# Design review: an antibody Fv against a FAM102A-like protein

A histidine on one strand of the target, a FAM102A-like protein from Bilateria, marked the place where both chains of the starting antibody Fv converged. Every structure and binding outcome described here was computed, not measured.

Target sequence: MKKKRFKFQVNFSLEELSSVPFVNGIIFSKVRLLDGGGFSDISTREEVNNHRVKWNTKFCFHCKMSANASTGILDPCMCRVSVRK

Starting Fv: VH: EVQLQESGPSLVKPSQTLSLTCSVTGDSITNKYISWIRKFPGNKLEYMGYIWYDDDTDYHPSLKSRISITRDTSKNQYYLQLNSVTTEDTATYYCASNELRVWGAGTTVTVSS VL: DIVLTQSPATLSVTPGDSVSLSCRASQSINNNVHWYQQKSHESPRLLIKYAKTLESGIPSRFSGSGSGTDFTLSINSVETEDFGMYFCQQFLTLLYTFGGGTKLEIK

A model of the two together, with the target as the first chain:
Amino acid sequence: MKKKRFKFQVNFSLEELSSVPFVNGIIFSKVRLLDGGGFSDISTREEVNNHRVKWNTKFCFHCKMSANASTGILDPCMCRVSVRK
Amino acid sequence: EVQLQESGPSLVKPSQTLSLTCSVTGDSITNKYISWIRKFPGNKLEYMGYIWYDDDTDYHPSLKSRISITRDTSKNQYYLQLNSVTTEDTATYYCASNELRVWGAGTTVTVSS
Amino acid sequence: DIVLTQSPATLSVTPGDSVSLSCRASQSINNNVHWYQQKSHESPRLLIKYAKTLESGIPSRFSGSGSGTDFTLSINSVETEDFGMYFCQQFLTLLYTFGGGTKLEIK
């Protein structure tokens, strides 16, 4: 079965984290594309409020993804989001 | 943190081949892509081309006949080869990664007899 | 091919002045513009990403505006360290392209 690769521009929105197990602190997120291109960036540093953190941060990057040529179904593409203090 | 460093000759004679290396530290290049960019003496930037993690390349149309971008993942390095240089290829050459967020320090190449 | 046209080519100012640098795209690129500063003997430094977003560590006197085809980099109260070249770059499609640059110099 023949696979094809396609370039995409990805618009990734990192909006909020809920049910945070602590009541205060400043946290940020690191977004890392593990497949397809190697994009990496960080969100703003935001305070925890009411067990929530709101970053409302958008990321834009290019990546290549593989697809089944006959079905058009994309192979999985992994993106890691790490929450850090 | 990811760091890029260009290296190669500072002086190349016309008609020779320019060969540059981009050495990457702080992360593996296996699943990445890199861009080569140059700055001419008049402060104009030109995007030369890229190599993707699957060795897919694309090049500026004006360079396509004489440029080659390659990599060696075991050495964590990228390479630029530019054949048949002229004085118009005198420039500072950069490699850049992470959607042009990370740039090497640049290496200045003069093409002169 | 997406062509970026920057104006003016050279801008001569006194420290303390506020300035605006223009970048115009040959077609709509939405917010797919980055702005770079390059000082003598340095590599380009990202200032503004996605037309308007200030990169971490960049002074707040820098700001970006615009959408579609017309984009502006503004510097509120120029400091002596700000003199150098400024480039816009389209981020919509590979191969990426750069504007011709604006040189900010002391009057």
């Amino acid at each position: 079965m023949k696979k094809k690769r396609f370039k995409f521009q990805v618009n990734f929105s990192l909006e909020e984290l809920s049910s945070v197990p602590f009541v205060n602190g400043i946290i940020f997120s690191k977004v890392r594309l593990l497949d397809g291109g190697g994009f990496s960036d960080i969100s703003t540093r935001e305070e925890v409020n009411n067990h929530r953190v709101k970053w409302n941060t958008k990321f834009c990057f290019h990546c290549k993804m593989s697809a089944n040529a006959s079905t058009g179904i994309l192979d999985p593409c992994m993106c890691r989001v790490s929450v850090r203090k | 943190e990811v760091q890029l460093q260009e290296s190669g000759p500072s002086l190349v004679k016309p008609s020779q081949t320019l060969s540059l290396t981009c050495s990457v530290t702080g992360d593996s290049i296996t699943n990445k892509y890199i861009s080569w960019i140059r700055k001419f003496p008049g402060n104009k930037l030109e995007y030369m081309g890229y190599i993707w993690y699957d060795d897919d390349t694309d090049y500026h149309p004006s360079l396509k006949s004489r440029i080659s971008i390659t990599r060696d993942t075991s050495k964590n390095q990228y390479y630029l080869q530019l054949n048949s240089v002229t004085t118009e290829d005198t420039a500072t050459y950069y490699c850049a990664s992470n959607e042009l967020r990370v740039w090497g320090a640049g290496t200045t190449v003069t093409v002169s007899s | 091919d997406i062509v970026l046209t920057q104006s003016p080519a050279t801008l001569s100012v006194t420290p303390g002045d506020s300035v605006s640098l223009s970048c115009r795209a040959s077609q709509s690129i939405n917010n797919n513009v980055h702005w770079y500063q390059q000082k003598s003997h340095e590599s380009p430094r990202l200032l503004i990403k996605y037309a308007k977003t200030l990169e971490s560590g960049i002074p707040s006197r820098f700001s970006g505006s615009g959408s579609g085809t017309d984009f502006t980099l503004s510097i509120n109260s120029v400091e002596t360290e700000d003199f150098g070249m400024y480039f816009c770059q389209q981020f919509l499609t590979l191969l990426y392209t750069f504007g011709g640059g604006t040189k900010l110099e002391i009057k």

Binder residues carry H: (heavy) or L: (light), while target residues, including that histidine, H62, have no prefix. Numbering is sequential along each chain and follows no antibody scheme.

Initially, CDR-H2 faced the basic residues R5, K7 and K64, and CDR-H1 lay along the loop containing G36, G37 and G38. CDR-H3 reached S40, D41, F61 and H62, while the light chain met Q9, D41 and the strand from F59 to H62.

## Trial 1: L:N32S

L:N32 in CDR-L1, which hydrogen-bonded to Q9, was shortened to serine. The variant was predicted to bind less tightly than the starting design, which remained the current lead. Serine kept the Q9 bond, but L:F91 lost its packing against F61 while L:Y50 gained contact with K58. That rearrangement may explain the cost.

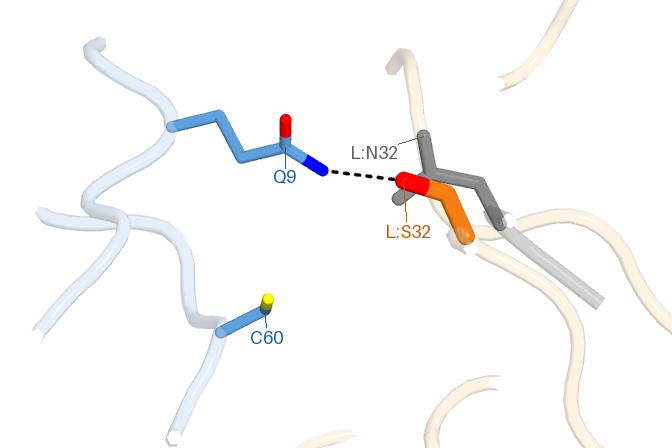
L:N32S beside Q9 and C60, with the old side chain gray, the new one orange and target residues blue. Throughout, dashed lines are the polar contacts of just the one model drawn; only those that persist from model to model count as bonds in the text.

## Trial 2: H:D27Y + H:N98I + H:E99K

H:D27 in CDR-H1 had formed a salt bridge with R32. In CDR-H3, H:N98 had bonded to the S40 backbone, and H:E99 to the H62 backbone while touching F61. The model suggested that the three replacements left affinity far lower than before. No reliable pose emerged. Removing several polar contacts and adding positive charge against a basic target were plausible causes, but no single replacement could be blamed.

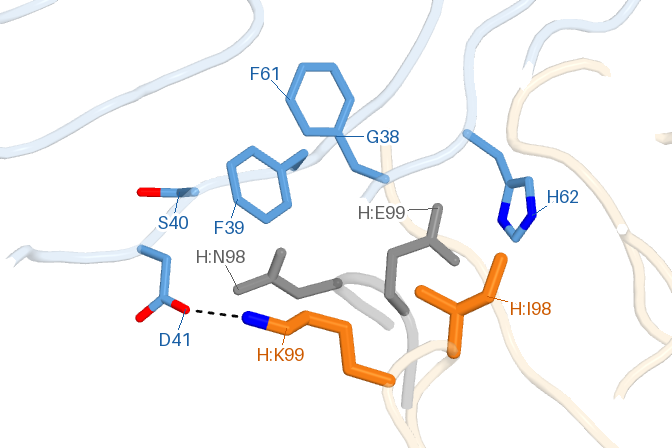
H:E99K and H:N98I with G38, F39, S40, D41, F61 and H62.

## Trial 3: H:N98W

H:N98, which rested against S40 and bonded to its backbone, became tryptophan. The short version: likely much worse binding. The Fv could not be placed with confidence. A bulky indole probably could not fit where the small amide had approached the backbone.

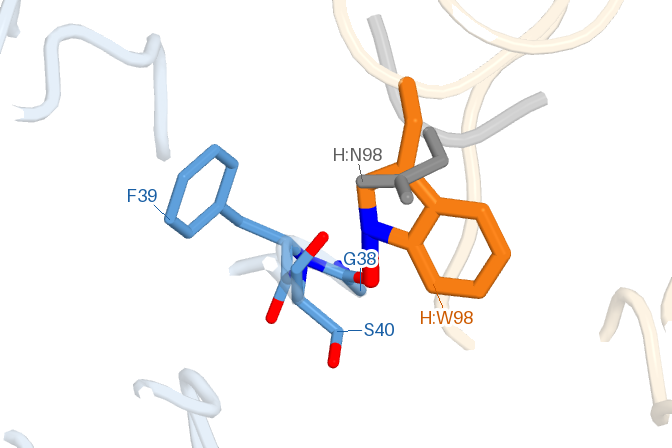
H:N98W with G38, F39 and S40.

## Trial 4: H:Y53I

Isoleucine replaced H:Y53 in CDR-H2, which touched G36 and K64 and bonded to the K64 backbone. This variant was predicted to bind less tightly than the current lead. Only the G36 contact survived, suggesting that engaging K64 took tyrosine's reach and hydroxyl.

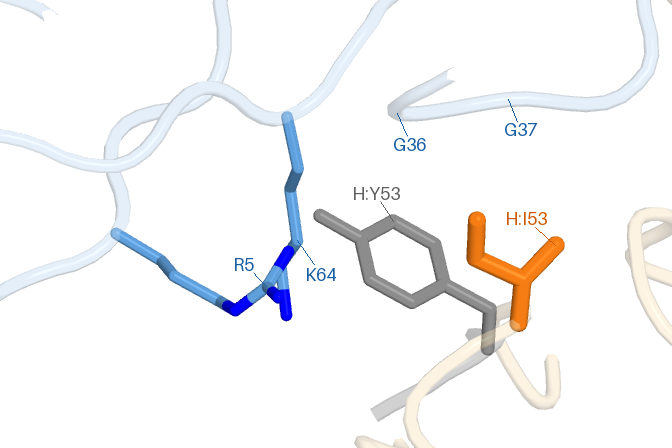
H:Y53I with R5, G36, G37 and K64.

## Trial 5: H:D54W

H:D54 in CDR-H2, salt-bridged to both R5 and K64, became tryptophan. Modelling put affinity far lower than before and yielded no dependable pose. A large neutral ring was presumably a poor substitute for a compact acid between two positive side chains.

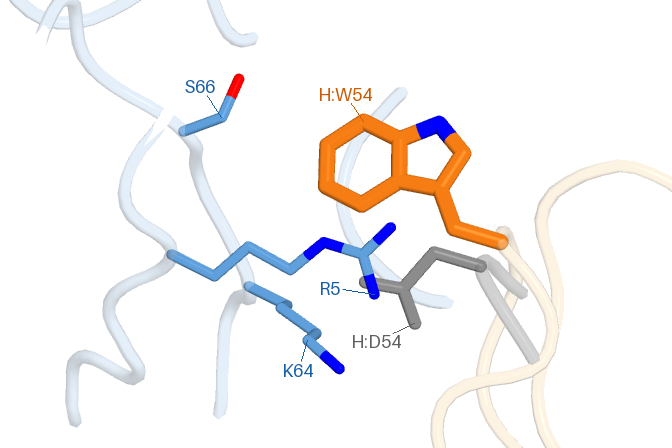
H:D54W with R5, K64 and S66.

## Trial 6: L:N30D

L:N30 in CDR-L1, which had no stable target contact, became aspartate. In short, binding was likely better, and L:N30D entered the current lead. The aspartate made no stable contact either. Elsewhere, H:Y33 gained a backbone bond with G37, H:Y53 reached G37 and H:R101 reached F39, while L:F91 lost F61. Direct contacts did not explain the gain, though long-range attraction to the basic target may have contributed.

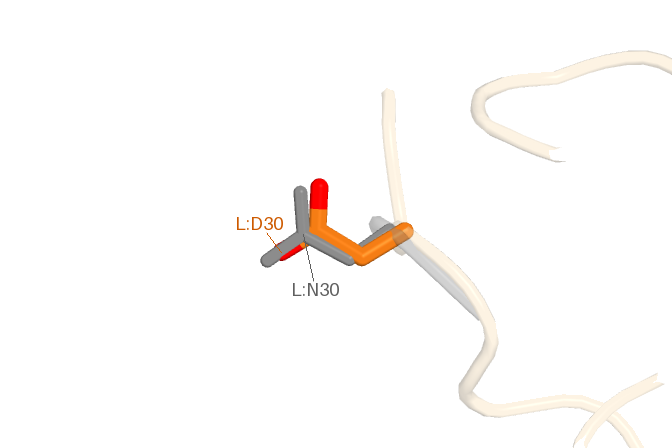
L:N30D, with no target residue close enough to be drawn.

## Trial 7: H:E99V

Valine replaced H:E99 in CDR-H3, which lay against F39 and F61 and bonded to the H62 backbone. Predicted binding was weaker than for the current lead. Valine retained only F61, and neighboring H:N98 switched from the S40 backbone to those of G38 and H62. Glutamate's length and polar tip may have held this loop in register.

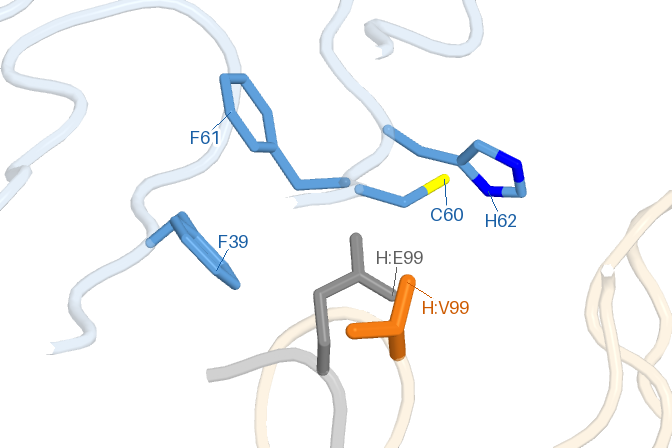
H:E99V with F39, C60, F61 and H62.

## Trial 8: L:N32V

L:N32, still hydrogen-bonded to Q9, was changed to valine. The model suggested that this left affinity far lower, with no trustworthy pose. Valine's branched, nonpolar side chain cannot hydrogen-bond as asparagine and serine can, which may explain its larger penalty.

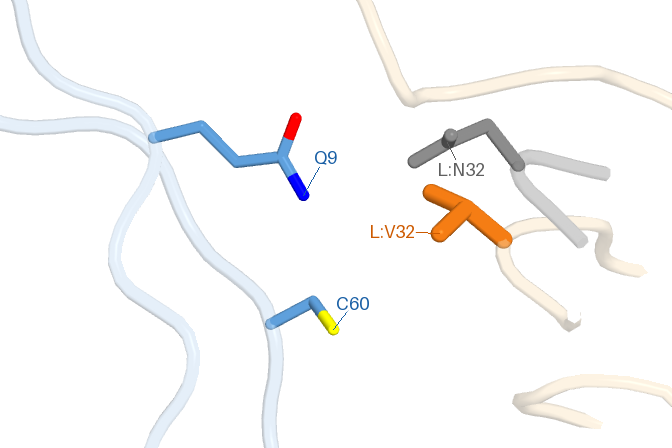
L:N32V with Q9 and C60.

## Trial 9: H:R101M

H:R101 in CDR-H3, which touched F39 and formed a salt bridge with D41, became methionine. The short version: likely no change in binding, so the current lead stood. Methionine lay against F39 and D41, and L:Y50 gained a hydrogen bond to D41, while H:Y33 and H:Y53 lost contact with G37. The salt bridge appeared dispensable, perhaps because the new contacts compensated.

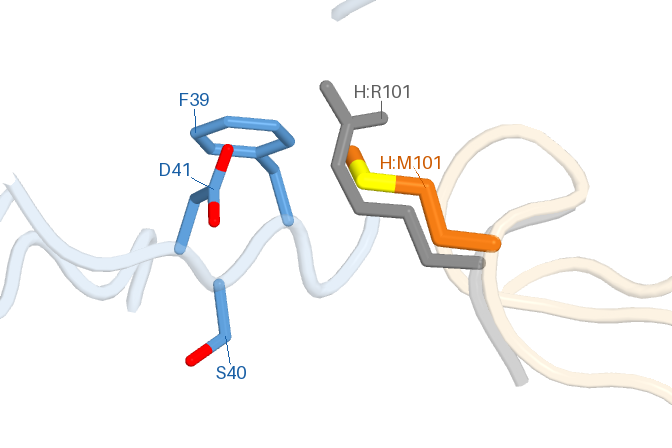
H:R101M with F39, S40 and D41.

## Trial 10: H:Y50E + H:D54E + L:Y50F

In CDR-H2, H:Y50 had bonded to K7, and H:D54 had paired with R5 and K64. L:Y50 in CDR-L2 had covered F59 and C60 and bonded to the C60 backbone. The triple variant was predicted to bind far less tightly than the current lead, and its placement was uncertain. The lost ring, the longer acid or the missing hydroxyl could each have contributed.

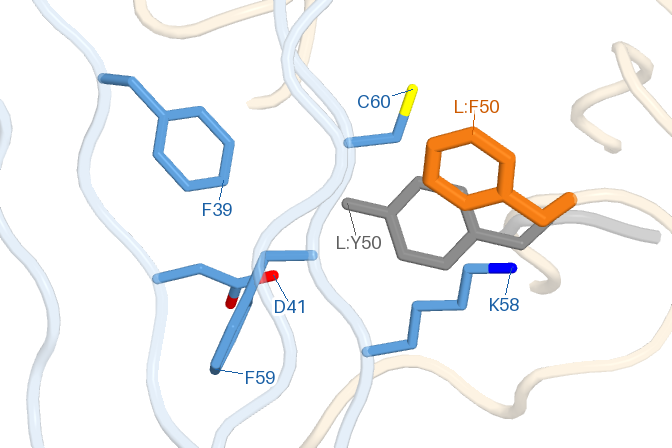
L:Y50F overlaid on the earlier design's pose, with F39, D41, K58, F59 and C60.

## Trial 11: H:Y33K

Lysine replaced H:Y33 in CDR-H1, which leaned on G37 and shared a backbone-to-backbone hydrogen bond with it. The model suggested higher affinity than before, and H:Y33K joined L:N30D in the current lead. The backbone bond persisted without the packing. L:L94 gained contacts with K7 and H62, while H:K32 lost G38, H:Y50 lost its K7 packing and L:F91 lost its Q9 bond. The benefit may have come from the Fv settling differently, since the lysine side chain found no partner.

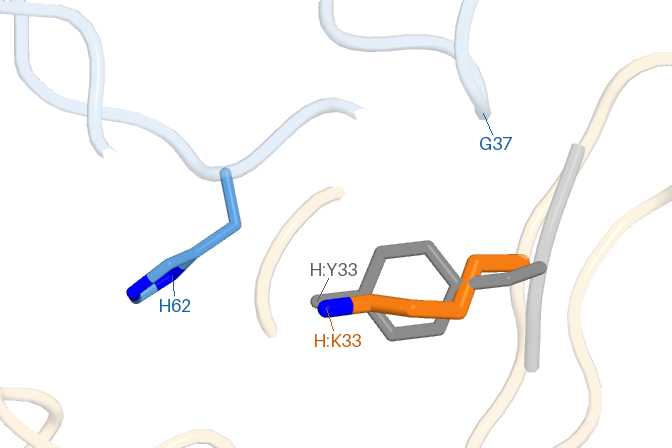
H:Y33K with G37 and H62.

## Trial 12: L:F91I

L:F91 in CDR-L3, whose ring rested on C60, became isoleucine. In brief, binding was likely worse. Isoleucine only grazed Q9 and H62, although L:Y96 gained a bond to H62. Losing the hold on C60 was a plausible cause.

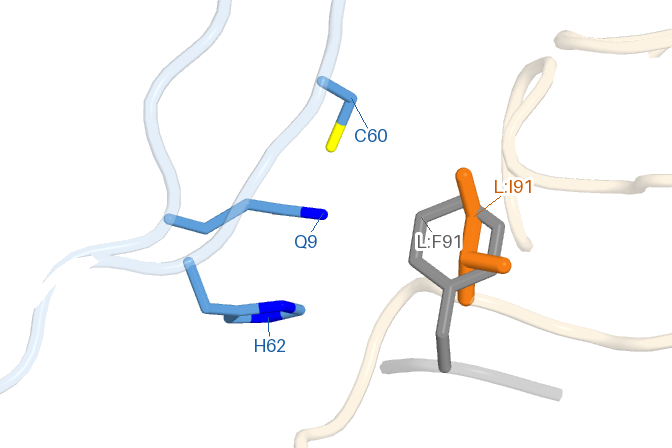
L:F91I with Q9, C60 and H62.

## Trial 13: H:W52S

H:W52 in CDR-H2, which spanned G37, H62, C63 and K64, was reduced to serine. The variant was computed to bind far less tightly than the current lead. No convincing pose remained, probably because serine could not fill the broad space the indole had occupied between loop and strand.

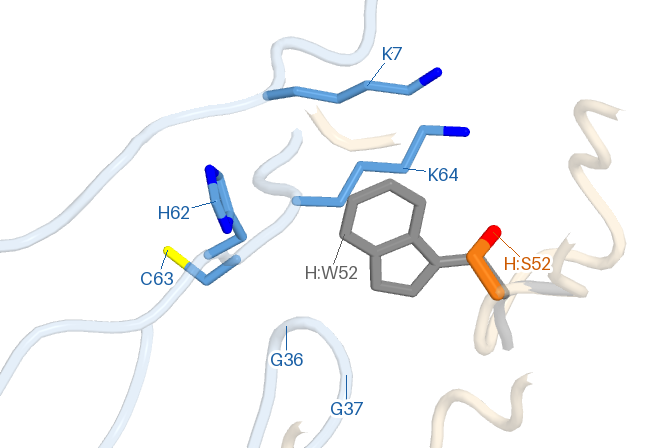
H:W52S overlaid on the earlier design's pose, with K7, G36, G37, H62, C63 and K64.

## Trial 14: H:I34Q + L:N32S + L:F91N

H:I34 in CDR-H1 had no lasting target contact, L:N32 bonded to Q9, and L:F91 touched C60. The model suggested that replacing them together raised affinity, and all three replacements entered the current lead.

H:Q34 also lacked a lasting contact and L:S32 merely brushed Q9 and C60, but L:N91 bonded to the C60 backbone. L:D30 gained a salt bridge with K58, L:N31 bonded to the K58 backbone and L:L92 met Q9, while H:N31 lost its bond to L34. The light chain seemed to fit these strands better. Because L:N32S alone had fared worse in an earlier background, its effect may depend on context, and the credit belonged to the combination.

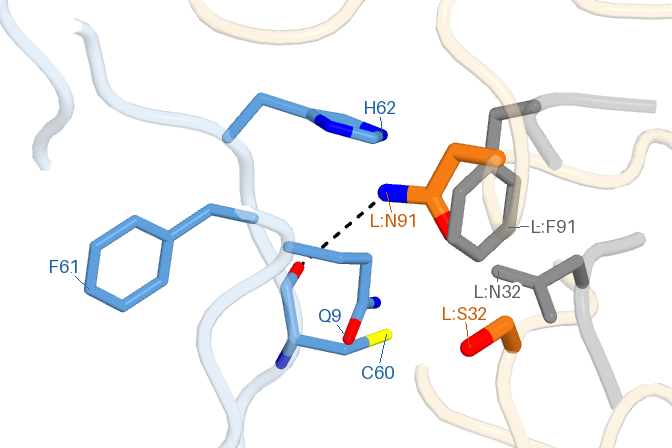
L:F91N and L:N32S with Q9, C60, F61 and H62.

## Trial 15: H:K33Y + L:S32M + L:T93I

H:K33 had shared a backbone bond with G37, L:S32 had skimmed Q9 and C60, and L:T93 in CDR-L3 had lightly touched H62. The short version: likely much worse binding. The restored tyrosine kept the bond and added G37 packing, methionine pressed against C60, and isoleucine made no stable contact. Both L:D30 and L:N31 lost their links to K58. Methionine may have pushed CDR-L1 away, although its effect was not isolated.

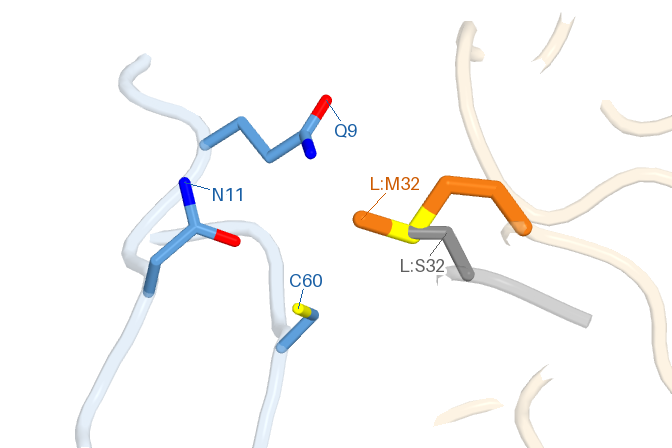
L:S32M with Q9, N11 and C60.

## Trial 16: H:Y50L

Leucine replaced H:Y50 in CDR-H2, which hydrogen-bonded to K7. The variant was predicted to bind far less tightly than the current lead. Leucine had no consistent target contact. H:D58 paired with K7 and H:K33 gained bonds to the target backbone, but the bonds from L:N31 to K58 and L:Y50 to D41 disappeared. Tyrosine's reach to K7 may have helped orient the whole Fv.

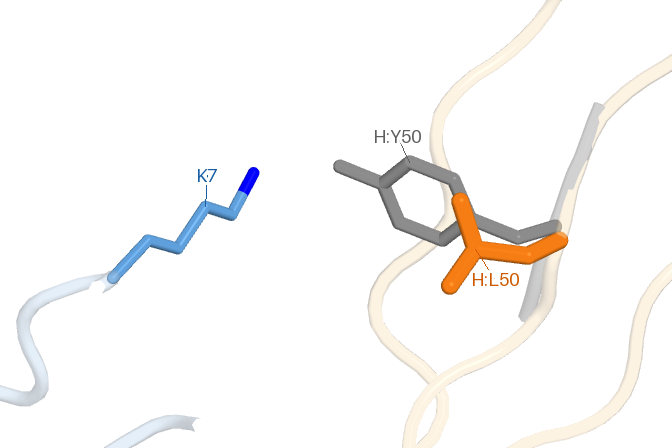
H:Y50L with K7.

## The final design and the target's preferences

The best design came from trial 14 and carried H:Y33K + H:I34Q + L:N30D + L:N32S + L:F91N. It was predicted to bind far better than the starting Fv, with a confidently modelled interface.

Final Fv: VH: EVQLQESGPSLVKPSQTLSLTCSVTGDSITNKKQSWIRKFPGNKLEYMGYIWYDDDTDYHPSLKSRISITRDTSKNQYYLQLNSVTTEDTATYYCASNELRVWGAGTTVTVSS VL: DIVLTQSPATLSVTPGDSVSLSCRASQSIDNSVHWYQQKSHESPRLLIKYAKTLESGIPSRFSGSGSGTDFTLSINSVETEDFGMYFCQQNLTLLYTFGGGTKLEIK

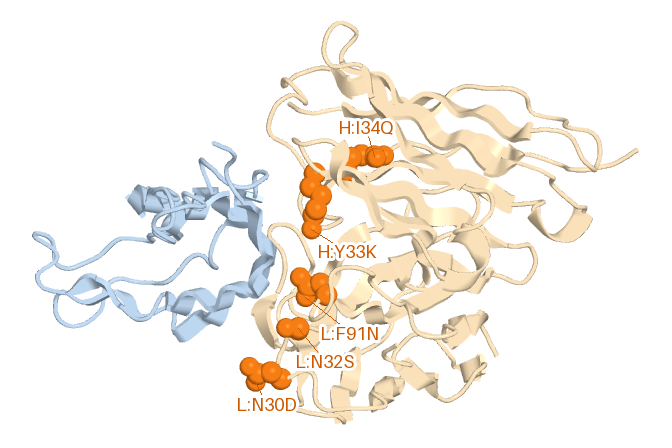
The whole final complex, with the target pale blue, the binder pale orange and side chains that differ from the start as orange spheres.

The predictions favored an aromatic and acidic CDR-H2 against the basic patch: tyrosine at H:50 for K7, tryptophan at H:52 across H62 to K64, tyrosine at H:53 for the K64 backbone, and aspartate at H:54 between R5 and K64. H:D56 also paired with K7 and K64 but was never varied. In CDR-H3, they favored asparagine at H:98 and glutamate at H:99, both bonding to target backbone, whereas H:101 tolerated methionine. At H:33, lysine was preferred to tyrosine.

On the light chain, they favored aspartate at L:30, which eventually paired with K58, and small polar residues at L:32 and L:91, a pairing supported only together with H:I34Q. They argued against tryptophan at H:54 or H:98, stripping the CDR-H2 aromatics, and aliphatic side chains at H:99, L:32 or L:91.